The target is a DUF2564 family protein from Alicyclobacillus, possibly a single domain of it: MPDEPTSMQAQSNLGEAQDSVHKARRAVHQALSNTTETAVLQAENALLKAQNAVSAIADRRMQPAVEEIRNELASVQDQFNQVRFQRPTNG

The starting antibody Fv, with residues labelled HC (heavy chain) or LC (light chain) and numbered sequentially along each, is: VH: QVQLVQSGAEVKKPGASVKVSCKASGYTFTSYTINWVRQATGQGLEWMGGMYPGSGSTGYAQKFQGRVTMTTNTAISTAYMELSSLRSEDTAVYYCVRDELVIDSGSFYYLTEPWGQGTLVTVSS VL: QSVLTQPPSASGTPGQRVTISCSGSSSNIGSYVVSWYQQLPGTAPKLLIYSNNNRPSGVPDRFSGSKSGTSASLAIGGLQSEDEADYYCAAPDRSLYYHSVFGGGTRLTVL

Co-folded model of the target and the binder:
Amino acid sequence: MPDEPTSMQAQSNLGEAQDSVHKARRAVHQALSNTTETAVLQAENALLKAQNAVSAIADRRMQPAVEEIRNELASVQDQFNQVRFQRPTNG
Amino acid sequence: QVQLVQSGAEVKKPGASVKVSCKASGYTFTSYTINWVRQATGQGLEWMGGMYPGSGSTGYAQKFQGRVTMTTNTAISTAYMELSSLRSEDTAVYYCVRDELVIDSGSFYYLTEPWGQGTLVTVSS
Amino acid sequence: QSVLTQPPSASGTPGQRVTISCSGSSSNIGSYVVSWYQQLPGTAPKLLIYSNNNRPSGVPDRFSGSKSGTSASLAIGGLQSEDEADYYCAAPDRSLYYHSVFGGGTRLTVL
């Protein structure tokens, strides 16, 4: 049934997006705390994964849960802008 | 409409300092970086440095390290660039520019717009 | 010294196609997308191309960009007198904390 698989897949996509954004926040926080080239690259990769996961749900519905995840991702991107101005070590 | 409006032209003597302002409107000032780029007459664009108003973080090009300071007053959405120990080769148009890092479909890119109208700083003996 | 290398000048006649090259390295063009800026005389630069070949609203489709390896190219088809300007390429650079580096600029003359 298209509706049931779509509904279950939508819940799974939301969960994957949440997990990806949380991983990105931790990676960016790590890069802020100890700015190494490896930490910055890990934060980049985590942000790309989070953006892709959030984009997978972006066109579907305007729901409070989706809006909250987008806001959290925007907050993580704001923190990454701080990393951009820190001089990496181990470079 | 997103705008960056800069302070007016300045004439300075060698050894002085100049502070250029850049007032932003039409967007959330603390959510985007501001960069400063200069252009000497008949020359290309040269990145001087930038900052993130949301945190106050700054980064300066090596060439300007020790001579440039970038600050903001977030209450009035205004960025400042101060260049000290001016020399004749600092004669240039100084631009502020908004910069958004976009992370999209496996790509990082910058939307570097808008640019301020530019501020001519002339250093003459 | 610009980090990205462009020819200092280019020229063409109305209706012709002109290309402007931009050469970089693995730390910039080789890893990241390219932007192009048009600067008309006496004005601030204006974004012309972003993300290698995307045009902002208001930029005619006769402007196009491409990238291969560590080099990029701007093409201007159907050249018009109003295209007489300076053109700059730019890309993020890993060594500048992903801030853009610029080409030295190409002055396009329409004959």

All structures and effects described here are computational predictions about the binding interface, not measurements.

The first mutant combines HC M51I and L101I with LC Y97R and Y98E. HC Met51 grazes target Phe85, HC Leu101 rests on Phe80, LC Tyr97 lies along Gln86 to Pro88 and hydrogen-bonds to Arg87, and LC Tyr98 meets Val40. The set is predicted to be harmful. No reliable pose emerges, so the loss cannot be traced to any one mutation.

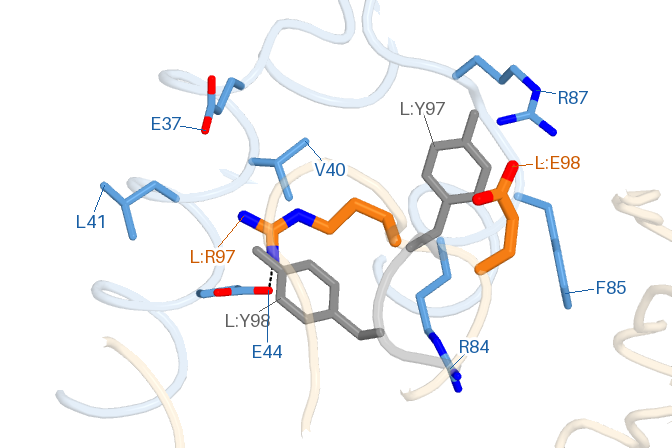
LC Y97R and Y98E near target Val40, Arg84 and Arg87, with old side chains gray, new ones orange and target residues blue. In every panel, a dashed line is a polar contact in that particular model; some don't hold up in repeat predictions, and the text doesn't count them.

HC I103S changes a CDR-H3 isoleucine that sits against Leu47, Leu48 and Gln51 on a target helix. It comes out behind in the prediction, and the complex cannot be placed with confidence. Serine is probably too small and polar to cover the two leucines.

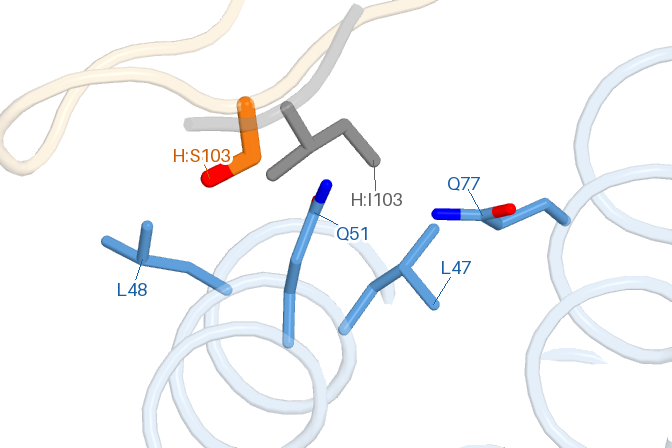
HC I103S beside target Leu47, Leu48, Gln51 and Gln77.

Next come HC Y52H, S57T, T58I and F108H. HC Tyr52 hydrogen-bonds to target Asp78 and touches Asn81, Gln82 and Phe85; HC Ser57 and, faintly, HC Thr58 also meet Phe85; HC Phe108 lies against Glu44 and Phe80. The result is a predicted loss, with no dependable pose. Trading two large aromatics for more polar histidines may be costly, though neither is tested alone.

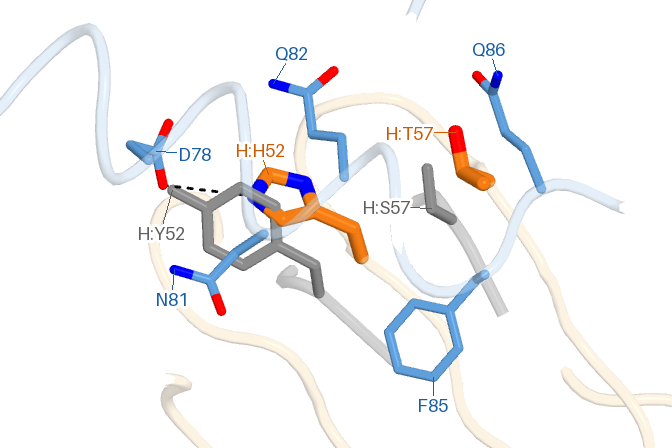
HC Y52H and S57T with target Asp78, Asn81, Gln82 and Phe85.

HC S105P replaces a CDR-H3 serine that only brushes target Asn52. It is predicted to be harmless but no improvement, and is not kept. Proline skims Gln51, Asn52 and Ser55, suggesting a peripheral position that tolerates a stiffer backbone.

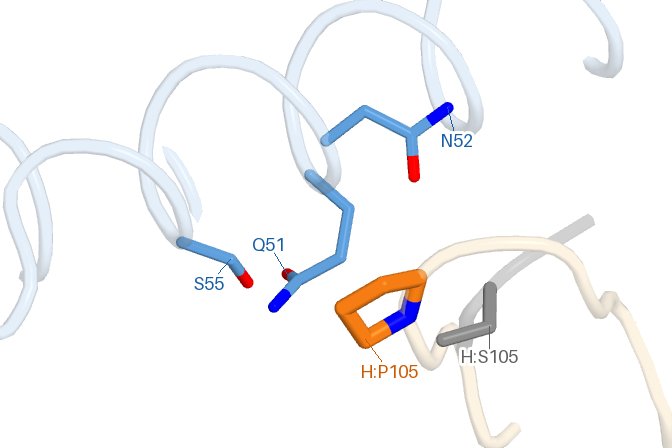
HC S105P near target Gln51, Asn52 and Ser55.

HC T58Y, G59W, G106H and F108Y arrive together. The first two sites lightly touch target Phe85, HC Gly106 grazes Leu48 and Asn52, and HC Phe108 contacts Glu44 and Phe80. This mutant comes out far behind in the prediction. Its pose is unresolved, but rings in place of two glycines could crowd the interface or distort the loops.

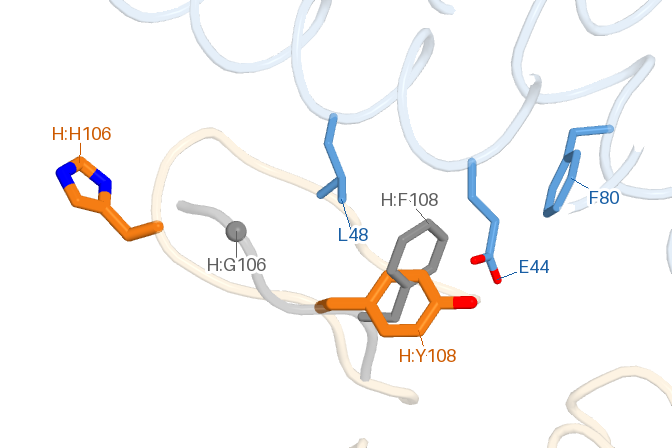
HC F108Y and G106H, laid onto the earlier design's pose, with target Glu44, Leu48 and Phe80.

LC Y98I removes the CDR-L3 ring that leans on target Val40. The mutation is predicted to be helpful, and this mutant becomes the running best. Isoleucine makes only glancing contact with Arg84, while HC Tyr52 loses its contact with Gln82. These contacts do not explain the gain, although they suggest the ring is dispensable.

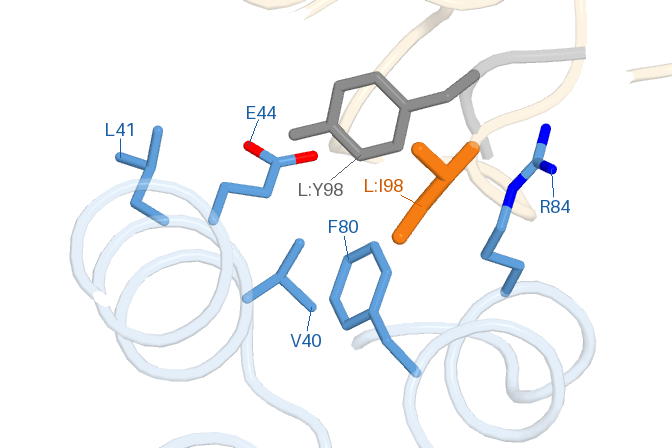
LC Y98I with target Val40, Leu41, Glu44 and Arg84.

On that background come HC G50L, D99Y and I103H with LC R94K. HC Gly50 brushes target Phe85, HC Asp99 forms a salt bridge with Arg84, and HC Ile103 covers Leu47, Leu48, Gln51 and Gln77. LC Arg94 pairs with Glu37 and touches Leu41. The predicted loss is large, and no trustworthy pose remains. Removing a charge pair while disturbing a hydrophobic patch is a plausible cause.

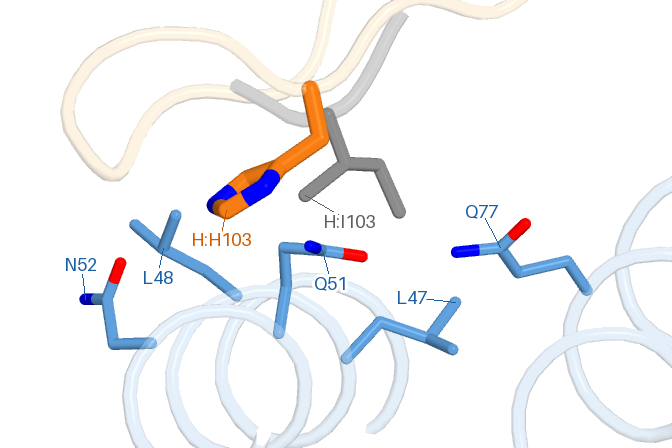
HC I103H, overlaid on the earlier design's pose, with target Leu47, Leu48, Gln51 and Gln77.

HC S57L and T58F alter CDR-H2 neighbours that both touch target Phe85, the threonine only slightly. The pair is predicted to be very harmful. HC Leu57 meets Gln82 instead, and HC Phe58 hardly reaches Phe85. Elsewhere, LC Arg94 gains a salt bridge to Glu44 but HC Leu101 leaves Phe80, so the antibody may have shifted at the expense of hydrophobic contact.

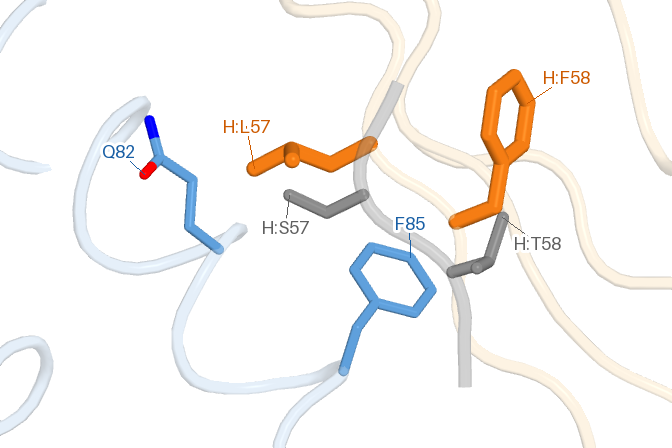
HC S57L and T58F beside target Gln82 and Phe85.

HC I103R puts a positive charge where isoleucine contacts target Leu47, Leu48, Gln51 and Gln77. It falls far behind the running best in the prediction and yields no reliable pose. Burying a long, charged side chain against leucines is probably expensive; like the serine result, this points to a need for nonpolar contact.

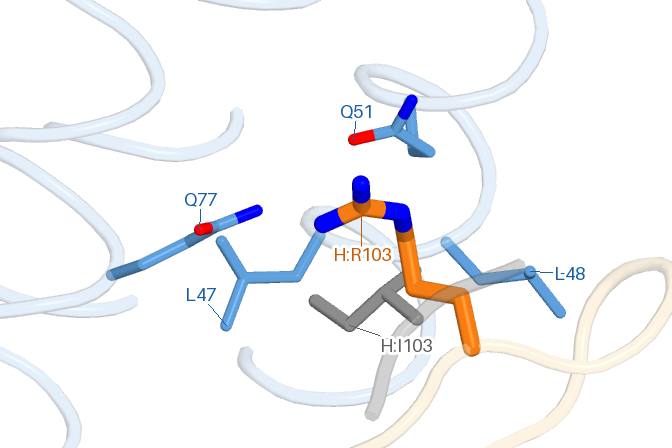
HC I103R, placed on the earlier design's pose, with target Leu47, Leu48, Gln51 and Gln77.

HC D99L exchanges the aspartate paired with target Arg84 for a nonpolar residue of roughly similar size. A large predicted loss follows, with the pose left uncertain. Leucine cannot form the salt bridge, and because this mutation stands alone, it is good evidence that the aspartate matters, most likely for its charge.

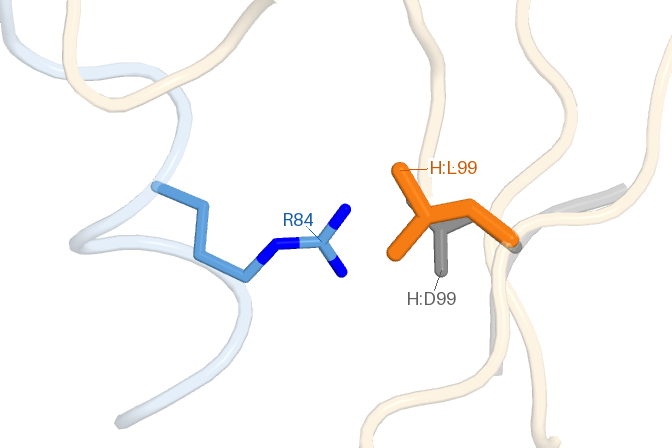
HC D99L with target Arg84.

HC S31Q lengthens a CDR-H1 residue in faint contact with target Asn81. The mutant comes out level in the prediction and is not carried forward. Glutamine still only grazes Asn81, so the extra reach appears to add little.

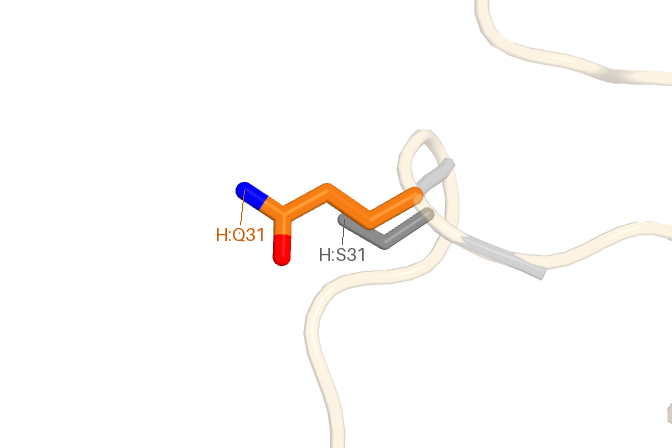
HC S31Q, with no target residue close enough to be drawn.

Another mutant joins HC S57Y and F108K to LC L96E and H99I. HC Ser57 touches target Phe85, and HC Phe108 rests on Glu44, Leu47 and Phe80. LC Leu96 skims Arg87, while LC His99 contacts Arg84 and Phe85 and hydrogen-bonds to the Arg84 backbone. The combination is predicted to be strongly harmful, and no clear pose is found. Lysine in a largely nonpolar site and removal of the histidine's hydrogen bond are both suspects.

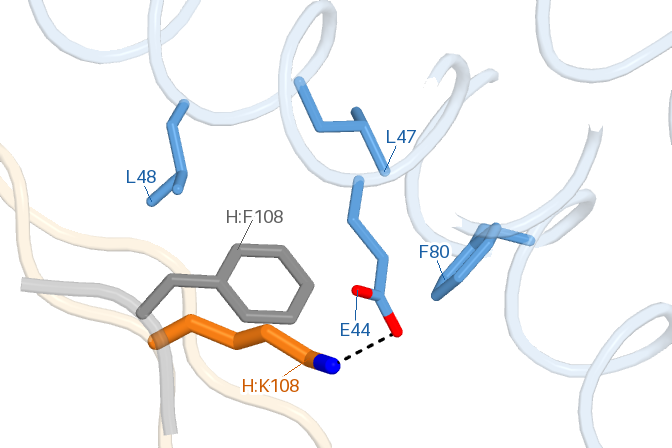
HC F108K with target Glu44, Leu47, Leu48 and Phe80.

HC Y52M, S55R and Y110F are combined with LC Y97H. HC Tyr52 hydrogen-bonds to target Asp78 and touches Asn81 and Phe85, and HC Ser55 meets Gln82. HC Tyr110 hydrogen-bonds to Glu44 and lies against Arg84, while LC Tyr97 contacts Phe85 and Arg87. The set is predicted to be harmless, leaving the running best unchanged. HC Arg55 now forms a salt bridge with Asp78 and a hydrogen bond with Gln82, LC His97 bonds to the Gln86 backbone, and HC Phe110 stays on Arg84. The new polar contacts may offset the lost tyrosine hydrogen bonds.

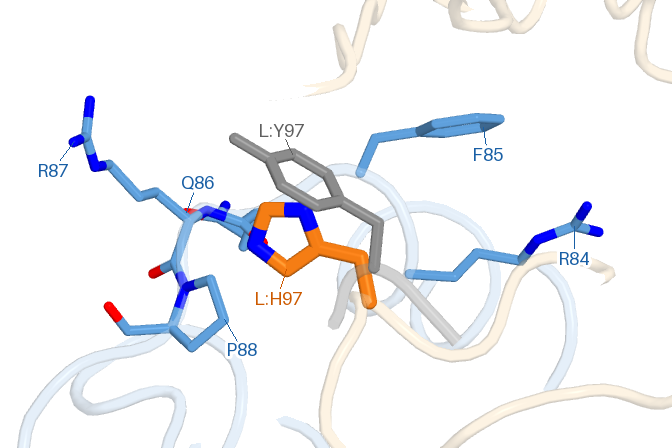
LC Y97H along target Arg84 to Pro88.

HC T33D, S55Y and I103Q come with LC I98S. HC Thr33 contacts target Asn81 and Phe85, HC Ser55 meets Gln82, HC Ile103 occupies the patch around Leu47 and Leu48, and LC Ile98 brushes Arg84. The outcome is a large predicted loss without a credible pose. Polar glutamine on the leucines fits the earlier pattern, though aspartate beside Phe85 could also contribute.

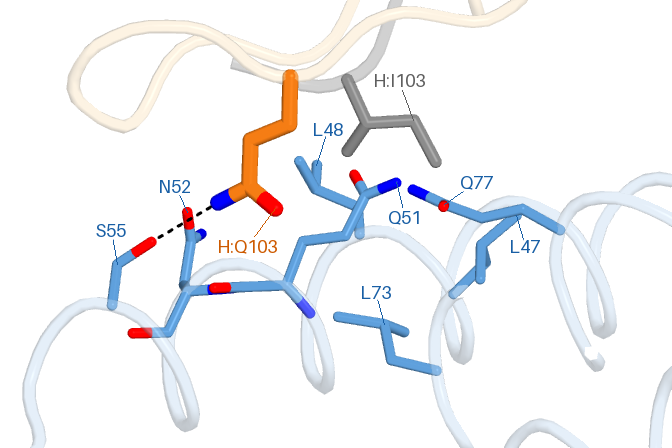
HC I103Q among target Leu47, Leu48, Gln51 and Gln77.

HC I103Y and G106W add two rings to CDR-H3, where the isoleucine covers target Leu47, Leu48, Gln51 and Gln77 and the glycine backbone hydrogen-bonds to Asn52. The mutant comes out behind in the prediction. HC Tyr103 loses Leu48, which HC Trp106 scarcely reaches, and the bond to Asn52 passes to the HC Ser105 backbone. Added bulk seems to fit this helix less well, although the two effects cannot be separated.

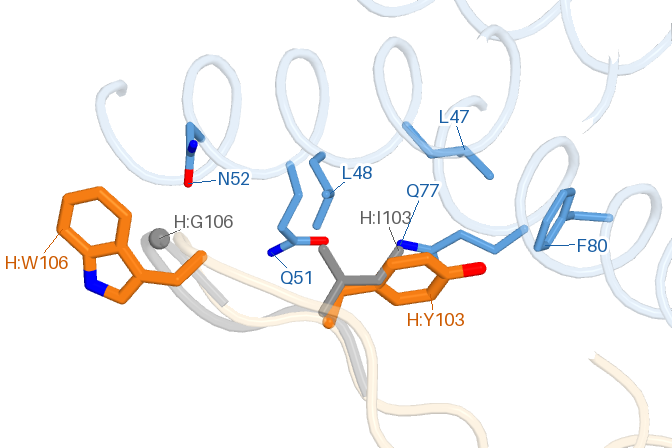
HC I103Y and G106W with target Leu47, Leu48, Gln51 and Asn52.

HC T33P, S57N and S105P are tried with LC I98T. HC Thr33 rests on target Asn81 and Phe85, HC Ser57 touches Phe85, and HC Ser105 and LC Ile98 graze Asn52 and Arg84, respectively. This is a predicted gain, and all four mutations enter the running best. HC Asn57 hydrogen-bonds to the Gln82 backbone and contacts Phe85 and Gln86, while LC Thr98 touches Phe85 and bonds through its own backbone to Arg84. The prolines largely preserve the old contacts. Elsewhere, HC Thr58 gains a backbone-to-backbone bond with Phe85, HC Phe108 reaches Leu48, and HC Tyr52 trades Asp78 and Phe85 for Gln82. The new hydrogen bonds may explain the gain, but no single mutation can claim it.

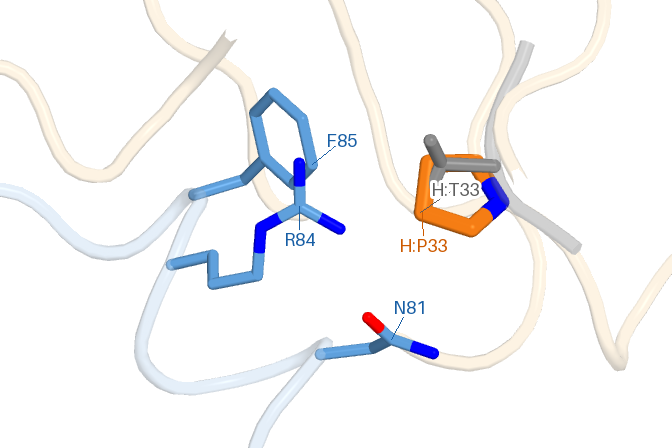
HC T33P with target Asn81, Arg84 and Phe85.

HC N57Y and I103V follow. The asparagine bonds to the target's Gln82 backbone and touches Phe85 and Gln86; the isoleucine still covers Leu47, Leu48, Gln51 and Gln77. The pair comes out ahead in the prediction and becomes the running best. HC Tyr57 spreads across Gln82 and Phe85 to Pro88, and HC Val103 keeps the isoleucine's partners. HC Leu101 gains Gln77 and LC Tyr97 gains Thr35. Broader coverage of the loop may outweigh the hydrogen bonds lost at HC positions 57 and 58, though valine could contribute too.

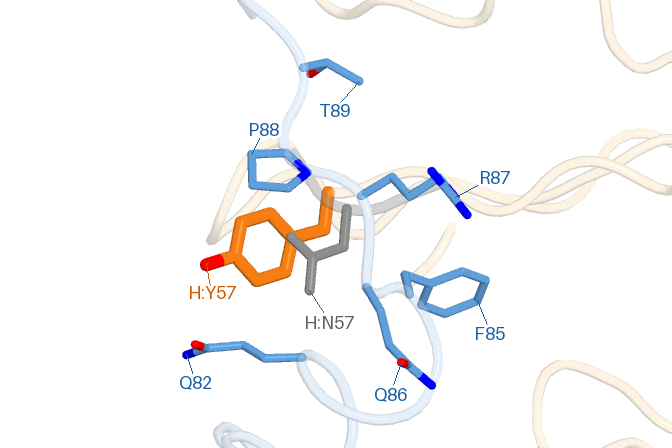
HC N57Y with target Gln82 and Phe85 to Thr89.

HC F108L replaces the ring lying against target Glu44, Leu48 and Phe80. It is predicted to be harmless, with no gain, and is not kept. Leucine contacts Glu44, Leu47 and Leu48 but gives up Phe80, while HC Leu101 gains Asn81 and the HC Gly106 backbone bonds to Asn52. Hydrophobic character may matter more here than aromaticity.

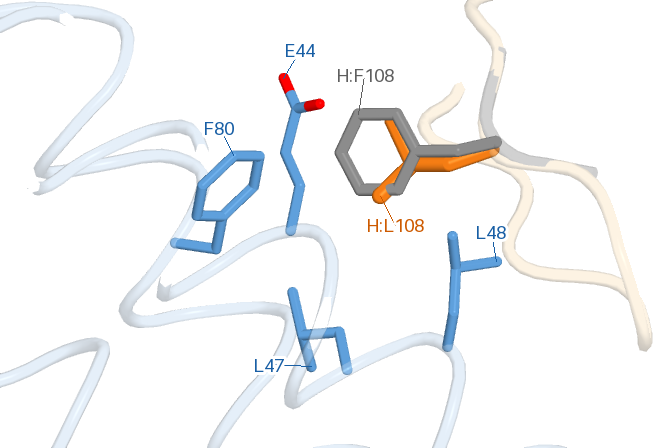
HC F108L with target Glu44, Leu47, Leu48 and Phe80.

The overall best design carries HC T33P, S57Y, I103V and S105P with LC Y98T. It comes out far ahead of the start in the prediction, and its interface is modelled with moderate confidence: VH: QVQLVQSGAEVKKPGASVKVSCKASGYTFTSYPINWVRQATGQGLEWMGGMYPGSGYTGYAQKFQGRVTMTTNTAISTAYMELSSLRSEDTAVYYCVRDELVVDPGSFYYLTEPWGQGTLVTVSS VL: QSVLTQPPSASGTPGQRVTISCSGSSSNIGSYVVSWYQQLPGTAPKLLIYSNNNRPSGVPDRFSGSKSGTSASLAIGGLQSEDEADYYCAAPDRSLYTHSVFGGGTRLTVL

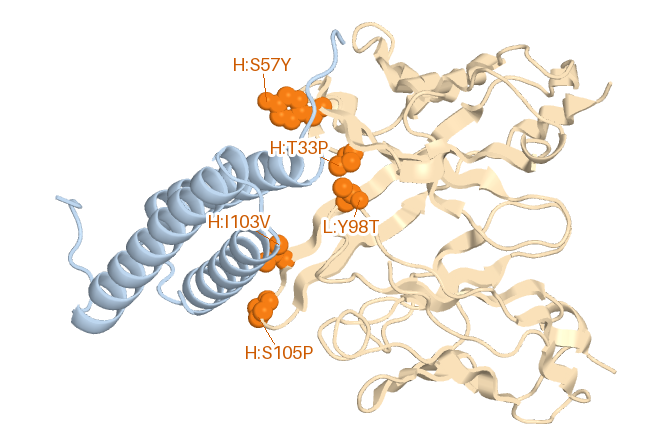
The final complex, with the target pale blue, the binder pale orange and side chains that differ from the start as orange spheres.

The predictions favor a binder that covers the target's helical hydrophobic surface with nonpolar CDR-H3 side chains: isoleucine or valine at HC 103 against Leu47 and Leu48, phenylalanine or leucine at HC 108, and the retained HC Leu101 against Phe80. They also favor aspartate at HC 99 to pair with target Arg84, with an aromatic ring at HC 110 lying against the same arginine.

Around target Phe85 and its loop, the favored arrangement has HC Pro33, HC Tyr57, LC Tyr97 and the small LC Thr98, mixing close packing with backbone hydrogen bonds to Arg84. Support for these residues comes from combinations, so their individual worth is less certain. HC positions 31 and 105 appear tolerant. The clearest things to avoid are a small polar or a positively charged residue at HC 103 and loss of the acid at HC 99. Bulky replacements for HC Thr58 or the glycines at HC 50, 59 and 106 also deserve caution, since they appear only in combinations predicted to be harmful.